Scientist: A lysine on a helix of our target, a nuclear transport factor 2 family protein, sits amid a largely hydrophobic site for a nanobody binder.

The target is: MSWCMGAEGSLSIIGVDIMQDVKAITALIERYFDATYRGDVALLRSVFDPRARVIGEINGVPYAKHIDEYLAGVAGRQSPEEVGDPVVMTLLALDVQHTIAMVKLHVQMLGFNYYNFFSLVRQQRAWRVMTKTLTHQP

The starting binder is: QVQLQESGGGLVQAGGSLRLSCAASGSLSHLTLVGWYRQAPGKQREFVAISNGDFTYYAGSVKGRFTISRDNAKNTVYLQMNSLEPEDTAVYYCNVFQSAKDYWGQGTQVTVSA

Predicted structure:
């Protein structure tokens, strides 16, 4: 809870702060989608906290990687852009609680339906993904 | 580059309804946030509603009375306002947030009489 309630007229700054988090996270997810589509490793790295983990399941096989290993995998394969895949990426849910958030994504890519749950933290007014939990299905 | 034009404002009695429209003249993406803000005389602009089509947030003062929606085929954003109160009197602005940039309409006046 913000303690600026003592100021007469919760400044529209307070209301703008709530919207700033929603807008900032949406912009971060736009950056994630663009980086994923282009295979842009540097841009993709900027979405994640350096301690981030990517965890889940791909083709029935457990997947657990530190962000550095995950990004090496992205660097080592052709991007959706390079192969001309008509990727569709949707931000399905966003829940912001003070300095943490969660996001649900659906990504139709390369013939698969990926679902991603992101956990996010805000540190020094910057949002970053801390965990990407993923699965895919036909 | 997005240009926005609001319409549908006017004078209405308390308890009444209005529907605002906002026509966009640019391409909107799946990730575009569309929203409505309002500014009463002498006050700062305040948040009313924001949505990407799948999730939606409302200001507490309008939740349950106002509904934001959009028609992607028509590139149009709507705000259905029900159970209007005199405190809802304001200029209402359409907002689009896309590619980390805000776009604003010129506003439409809503006046709710007692």
């Amino acid at each position: 809870m913000s303690w600026c309630m003592g100021a007469e007229g919760s400044l529209s700054i307070i209301g703008v702060d709530i919207m700033q988090d929603v807008k900032a996270i949406t912009a971060l997810i736009e950056r994630y989608f663009d980086a994923t589509y282009r295979g842009d490793v540097a841009l993709l790295r900027s979405v994640f906290d350096p301690r981030a983990r990517v965890i889940g399941e791909i083709n029935g096989v457990p997947y657990a990687k530190h962000i550095d290993e995950y990004l090496a995998g992205v660097a080592g394969r052709q991007s959706p852009e390079e192969v001309g895949d008509p990727v569709v990426m949707t931000l399905l849910a966003l829940d912001v609680q003070h300095t943490i958030a969660m996001v649900k994504l659906h990504v139709q890519m390369l013939g698969f339906n990926y679902y991603n749950f992101f956990s996010l933290v805000r540190q020094q007014r910057a949002w970053r993904v801390m965990t990407k939990t993923l699965t895919h299905q036909p | 580059q997005v240009q926005l034009q609001e319409s549908g404002g006017g004078l209405v009695q308390a308890g009444g309804s209005l529907r605002l429209s906002c026509a966009a003249s640019g391409s909107l993406s799946h990730l575009t946030l569309v929203g409505w803000y309002r500014q009463a005389p002498g006050k700062q602009r305040e948040f009313v509603a924001i949505s990407n089509g799948d999730f939606t947030y409302y200001a507490g003062s309008v939740k349950g009375r106002f509904t934001i929606s959009r028609d992607n085929a028509k590139n149009t954003v709507y705000l259905q306002m029900n159970s209007l109160e005199p405190e809802d009197t304001a200029v209402y602005y359409c907002n689009v947030f896309q590619s980390a940039k805000d776009y604003w309409g010129q506003g439409t006046q809503v006046t709710v009489s007692a």

Colleague: That is target K23. The site spans its helix and the neighbouring strand, M89 to V96. All structures and binding outcomes here are computed, not measured. Numbering is sequential along each chain, without an antibody scheme.

Scientist: Binder L33 in CDR1 packs against target V22, K23 and T26, and the backbone of S99 in CDR3 hydrogen-bonds to target E30. Does the L33Y, S99T variant bind more tightly than the start?

Colleague: No, predicted binding is far weaker. No reliable pose emerges. Tyrosine may be too bulky against the helix, but the two substitutions can't be separated.

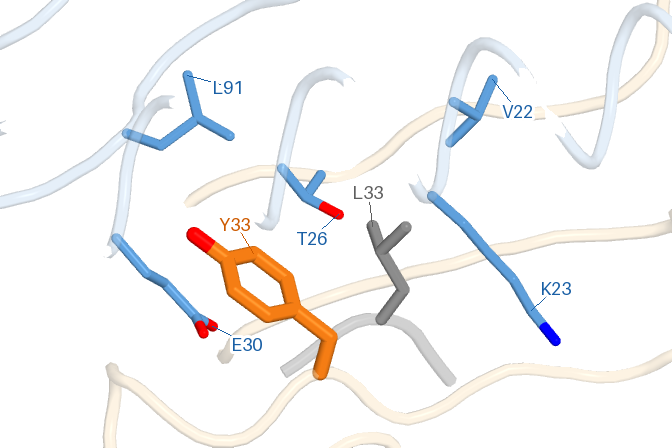
L33Y near target V22, K23 and T26, with the old side chain gray, the new one orange and target residues blue. The close-ups each come from a single predicted structure, whose polar contacts are dashed; the text follows the consensus of the predictions, so the two can differ.

Scientist: Binder L31 in CDR1 touches target E30 and F33, while F97 in CDR3 touches target K23 and A27. Would L31G with F97W hurt binding?

Colleague: Yes, it's predicted to hurt. G31 makes no lasting contact, W97 keeps only K23, and the pose shifts, costing binder Y37 its hydrogen bond to K23. Either substitution could be responsible.

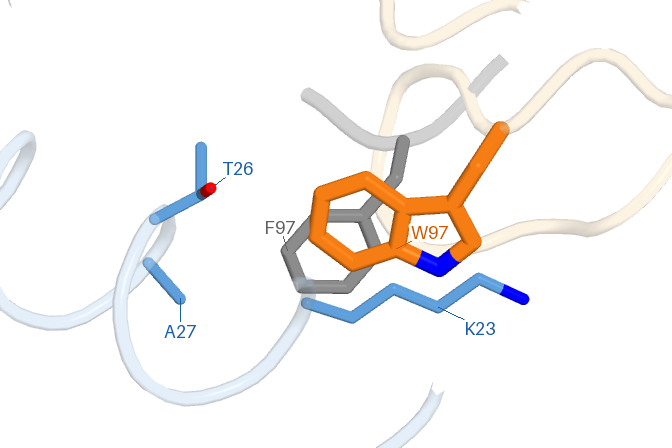
F97W near target K23, T26 and A27.

Scientist: Binder D102 in CDR3 forms a salt bridge with target K23. Describe the consequence of D102W.

Colleague: Decline, predicted to be large. The binder has no dependable placement, plausibly because the lysine loses its countercharge.

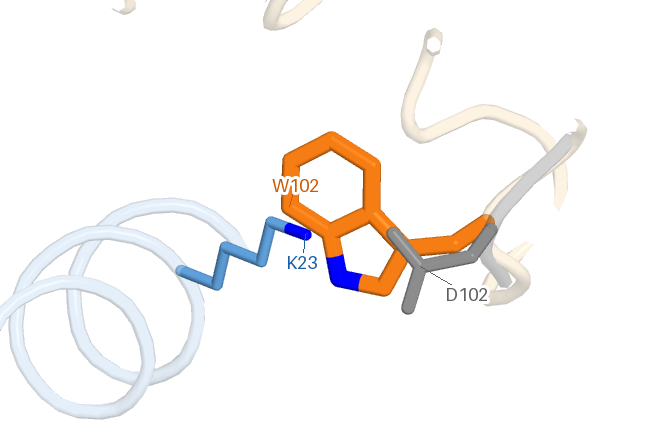
D102W laid onto the earlier pose, with target K23.

Scientist: Binder F55 in CDR2 rests on target V22, L91, A93 and L94. Does F55E tighten binding?

Colleague: No, modelled binding is much weaker, with no convincing pose. A carboxylate probably pays heavily for leaving water to enter this nonpolar patch.

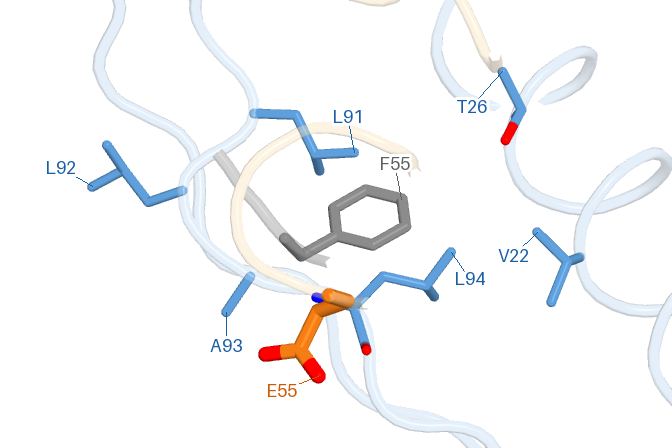
F55E near target V22, L91, A93 and L94.

Scientist: Would F55Y, at that same patch, hurt?

Colleague: Yes, it's expected to hurt, though less than glutamate. Y55 retains target L91 and L94 but loses V22 and A93, suggesting that the hydroxyl fits poorly between helix and strand.

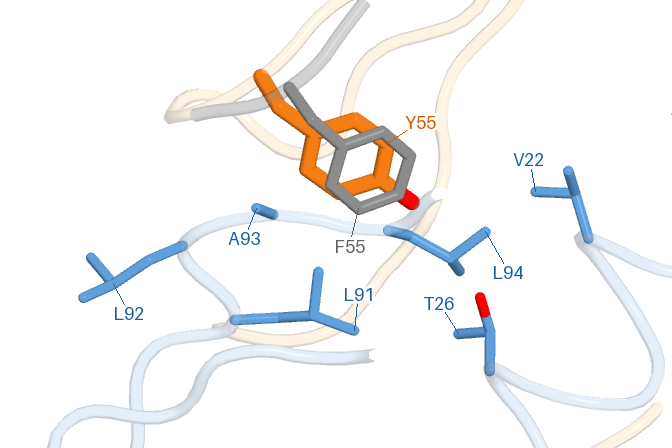
F55Y near target V22, L91, A93 and L94.

Scientist: Binder F97 lies against target K23 and A27. What is the effect of F97Y?

Colleague: None, essentially, in the prediction. Y97 keeps K23 and loses A27, so a ring alongside the lysine may suffice. F97 stays.

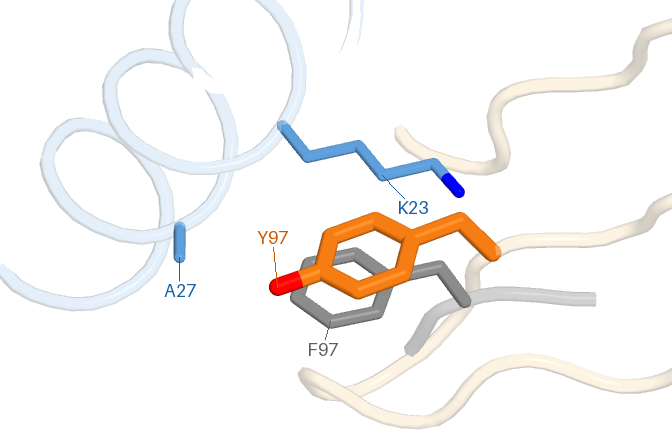
F97Y beside target K23 and A27.

Scientist: Does D102Q, replacing the binder's salt-bridge partner for K23, bind more tightly than the running best?

Colleague: No, computed binding is far weaker, and the pose is uncertain. Glutamine is polar and much smaller than tryptophan, so the missing negative charge is the likely common cause.

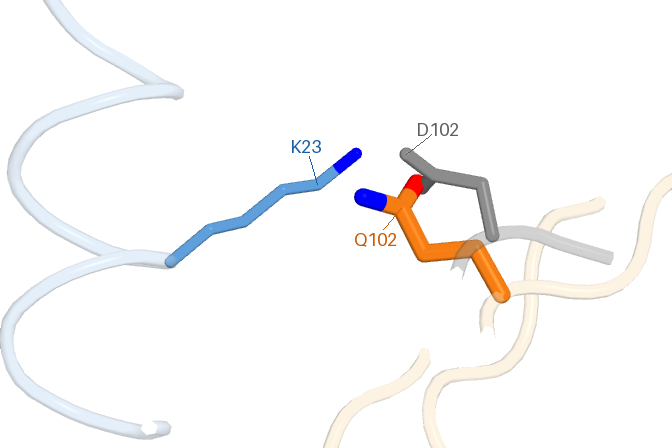
D102Q laid onto the earlier pose, with target K23.

Scientist: Would F97L, replacing the ring against target K23 and A27, hurt?

Colleague: Yes, it's predicted to. L97 touches only K23. Tyrosine loses A27 too, without penalty, so the difference may be that a flat ring covers the lysine's hydrocarbon stem better.

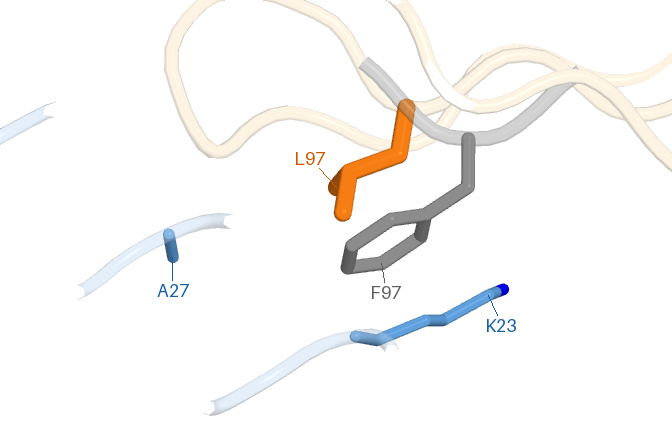
F97L beside target K23 and A27.

Scientist: Binder D54 in CDR2 touches target L92, and binder S99 has its backbone bond to E30. A verdict on D54E with S99R?

Colleague: Improvement, as predicted, making this the running best. E54 spans target T90, L91 and L92, and R99 keeps the backbone bond, though binder I50 loses K23 and F55 loses V22. Longer reach along the strand or positive charge near E30 could help, but neither substitution gets sole credit.

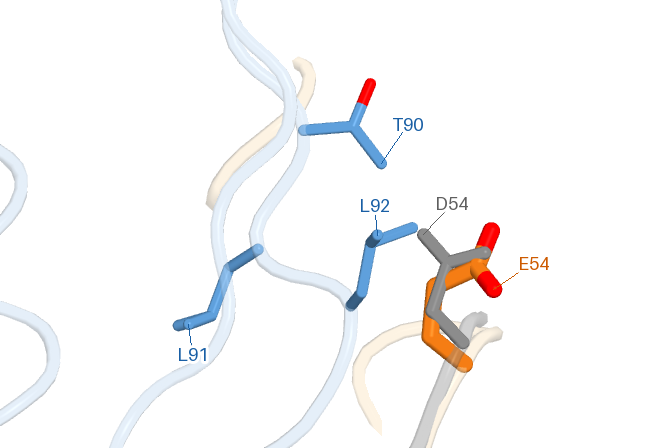
D54E beside target T90, L91 and L92.

Scientist: Binder L31 now touches just target E30. Does the L31F variant bind more tightly than the running best?

Colleague: Yes, it's predicted to bind more tightly, and it carries forward. F31 contacts target I29, E30, F33 and M89. The larger ring seems to fill a hydrophobic recess between helix and strand.

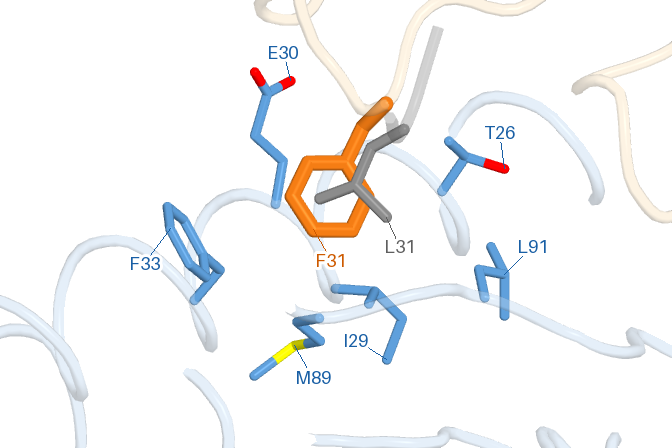
L31F among target I29, E30, F33 and M89.

Scientist: Binder L33 still meets target V22, K23 and T26, and binder D102 pairs with K23. Would L33Y with D102W hurt?

Colleague: Yes, severely in the prediction, which yields no trustworthy pose. D102W alone does the same to the starting binder, so the lost salt bridge could suffice, leaving the role of L33Y unclear.

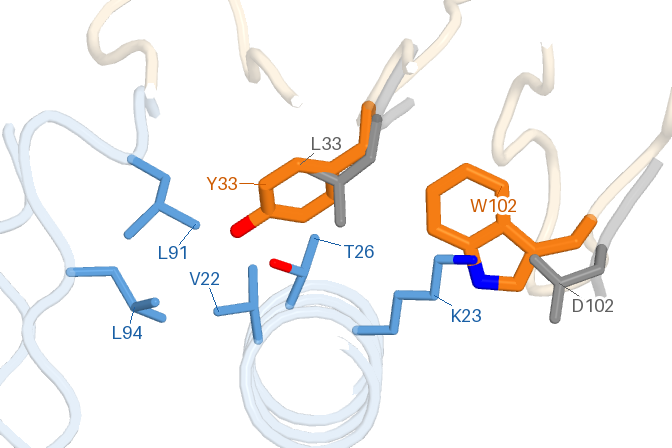
L33Y and D102W laid onto the earlier pose, near target V22, K23 and T26.

Scientist: Binder E54 lies along target T90, L91 and L92. A verdict on E54G?

Colleague: Decline, by the computation. G54 only grazes L92. The side chain's packing on the strand probably matters, and glycine may also loosen the loop.

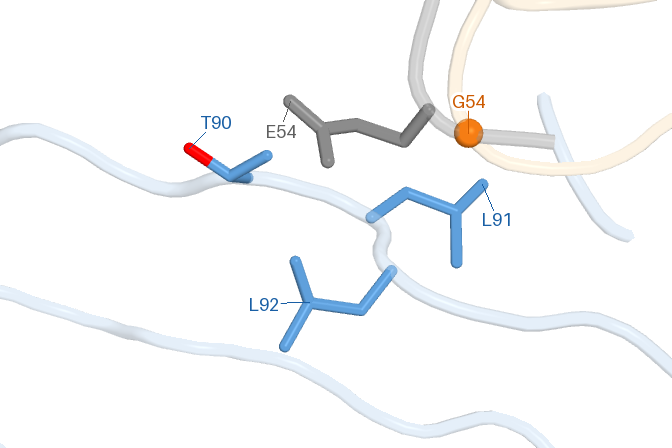
E54G beside target T90, L91 and L92.

Scientist: Binder A100 in CDR3 just brushes target A27. Does A100M tighten binding?

Colleague: No, predicted binding is essentially unchanged, so A100 stays. Methionine also only brushes A27, apparently finding nothing to fill. Among other shifts, binder R99 trades its backbone bond to E30 for a salt bridge.

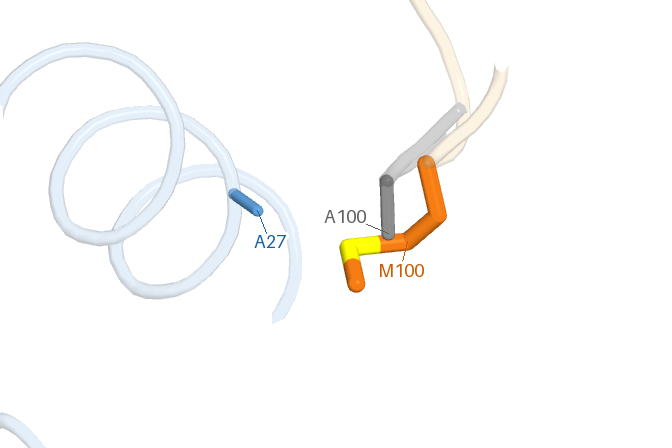
A100M near target A27.

Scientist: Binder V34 in CDR1 has no persistent target contact. Would V34M hurt?

Colleague: No, it's actually expected to help, and it joins the running best. M34 makes no persistent contact either. Binder Y57 gains packing on target L94, while binder L33 loses V22. These contacts don't clearly explain the gain.

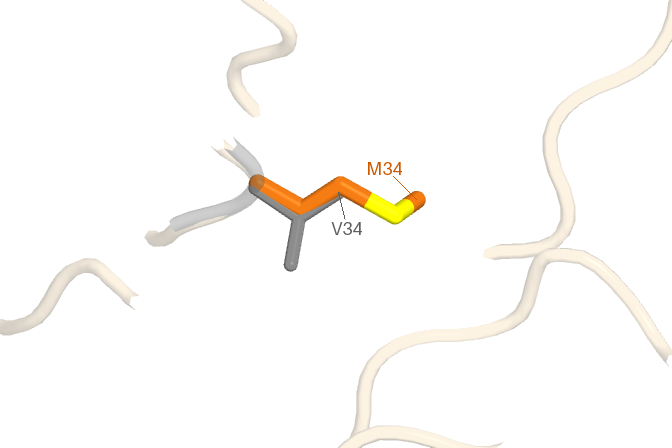
V34M, with no target residue close enough to draw.

Scientist: Binder F31 nestles against target I29, E30, F33 and M89. A verdict on F31Y?

Colleague: Decline, in the modelling. Y31 adds a hydrogen bond to the M89 backbone but loses I29, and binder E54 loses L91. The bond probably doesn't repay the disturbed packing and the cost of burying a hydroxyl.

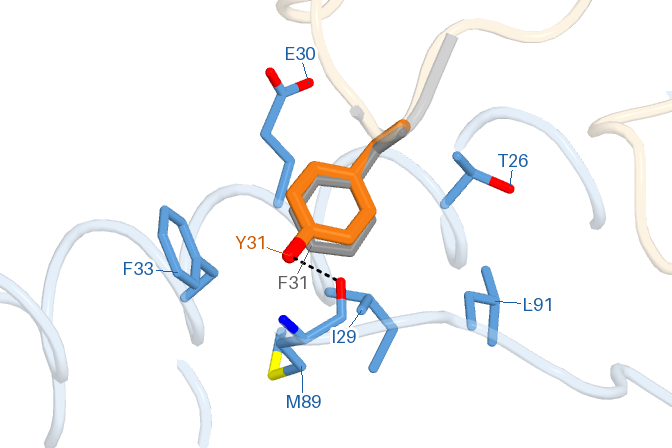
F31Y among target I29, E30, F33 and M89.

Scientist: Does F31H, among those same four target residues, bind more tightly than the running best?

Colleague: No, expected binding is weaker. H31 keeps E30 and F33 but misses I29 and M89. Like tyrosine, histidine is more polar than phenylalanine, which seems unwelcome here.

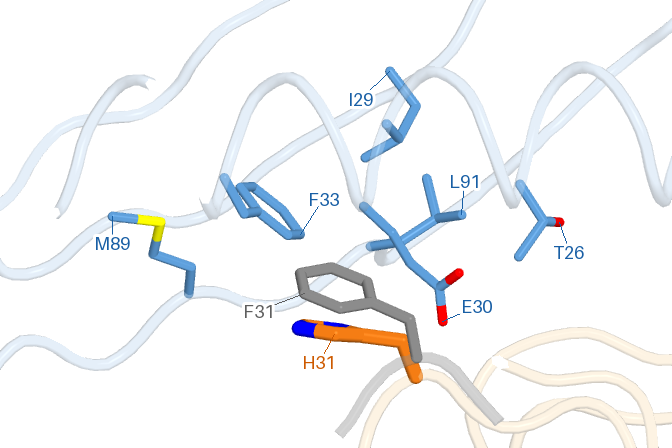
F31H among target I29, E30, F33 and M89.

Scientist: Binder F55 now covers target L91, A93 and L94. Would F55G hurt?

Colleague: Yes, it's predicted to hurt greatly. G55 holds no contact and the pose shifts. Binder H30 and N52 lose their hydrogen bonds to the backbones of target M89 and L91, and binder E54 leaves L92. The ring likely anchors CDR2 against the strand.

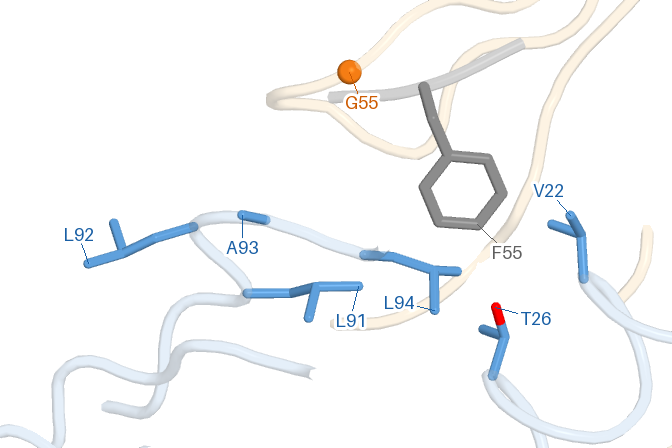
F55G near target L91, A93 and L94.

Scientist: Binder Y58 in CDR2 makes no stable target contact. What is the effect of Y58Q?

Colleague: None to speak of, as computed, so Y58 stays. Binder E54 loses L91, but Q58 doesn't engage the target either, suggesting this position lies outside the interface.

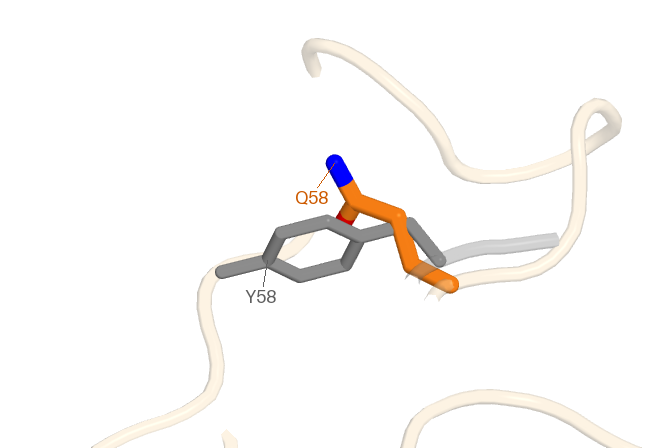
Y58Q, with no target residue close enough to draw.

Scientist: Which design is best overall?

Colleague: The one carrying L31F, V34M, D54E and S99R, which is predicted to bind far better than the start, with a confidently modelled interface.

Its sequence is: QVQLQESGGGLVQAGGSLRLSCAASGSLSHFTLMGWYRQAPGKQREFVAISNGEFTYYAGSVKGRFTISRDNAKNTVYLQMNSLEPEDTAVYYCNVFQRAKDYWGQGTQVTVSA

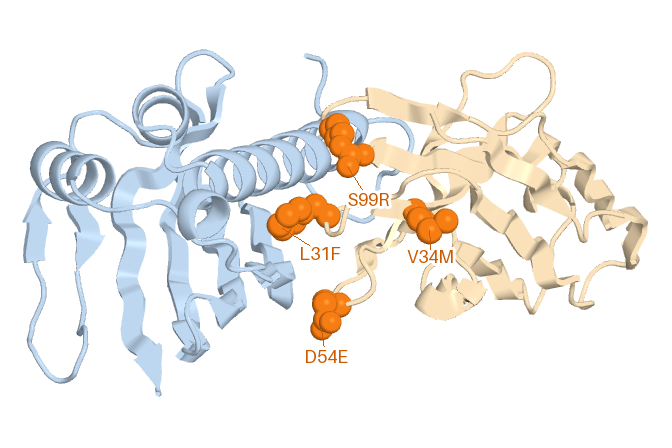
The final complex, target pale blue and binder pale orange, with side chains that differ from the start as orange spheres.

Scientist: So what does this target want from a binder?

Colleague: The predictions favor surrounding target K23 with a negative charge at binder position 102 and a phenylalanine or tyrosine ring at 97. Binder Y37 and N95 add hydrogen bonds to that lysine, though no variant tests them.

They also favor phenylalanine at two binder positions: 31, against target I29, F33 and M89, and 55, against target L91, A93 and L94. Along the strand, glutamate at binder 54 does better than glycine, while binder H30, N52 and Y57 bond to the target backbone. Methionine at binder 34 helps for unclear reasons, and arginine at 99 is supported only together with E54.

They disfavor neutralizing D102, putting polar groups at 31 or 55, cutting 54 or 55 down to glycine, and replacing the ring at 97 with leucine. Tyrosine at 33 is suspect but never tested alone, while positions 58 and 100 each tolerate the one substitution tried.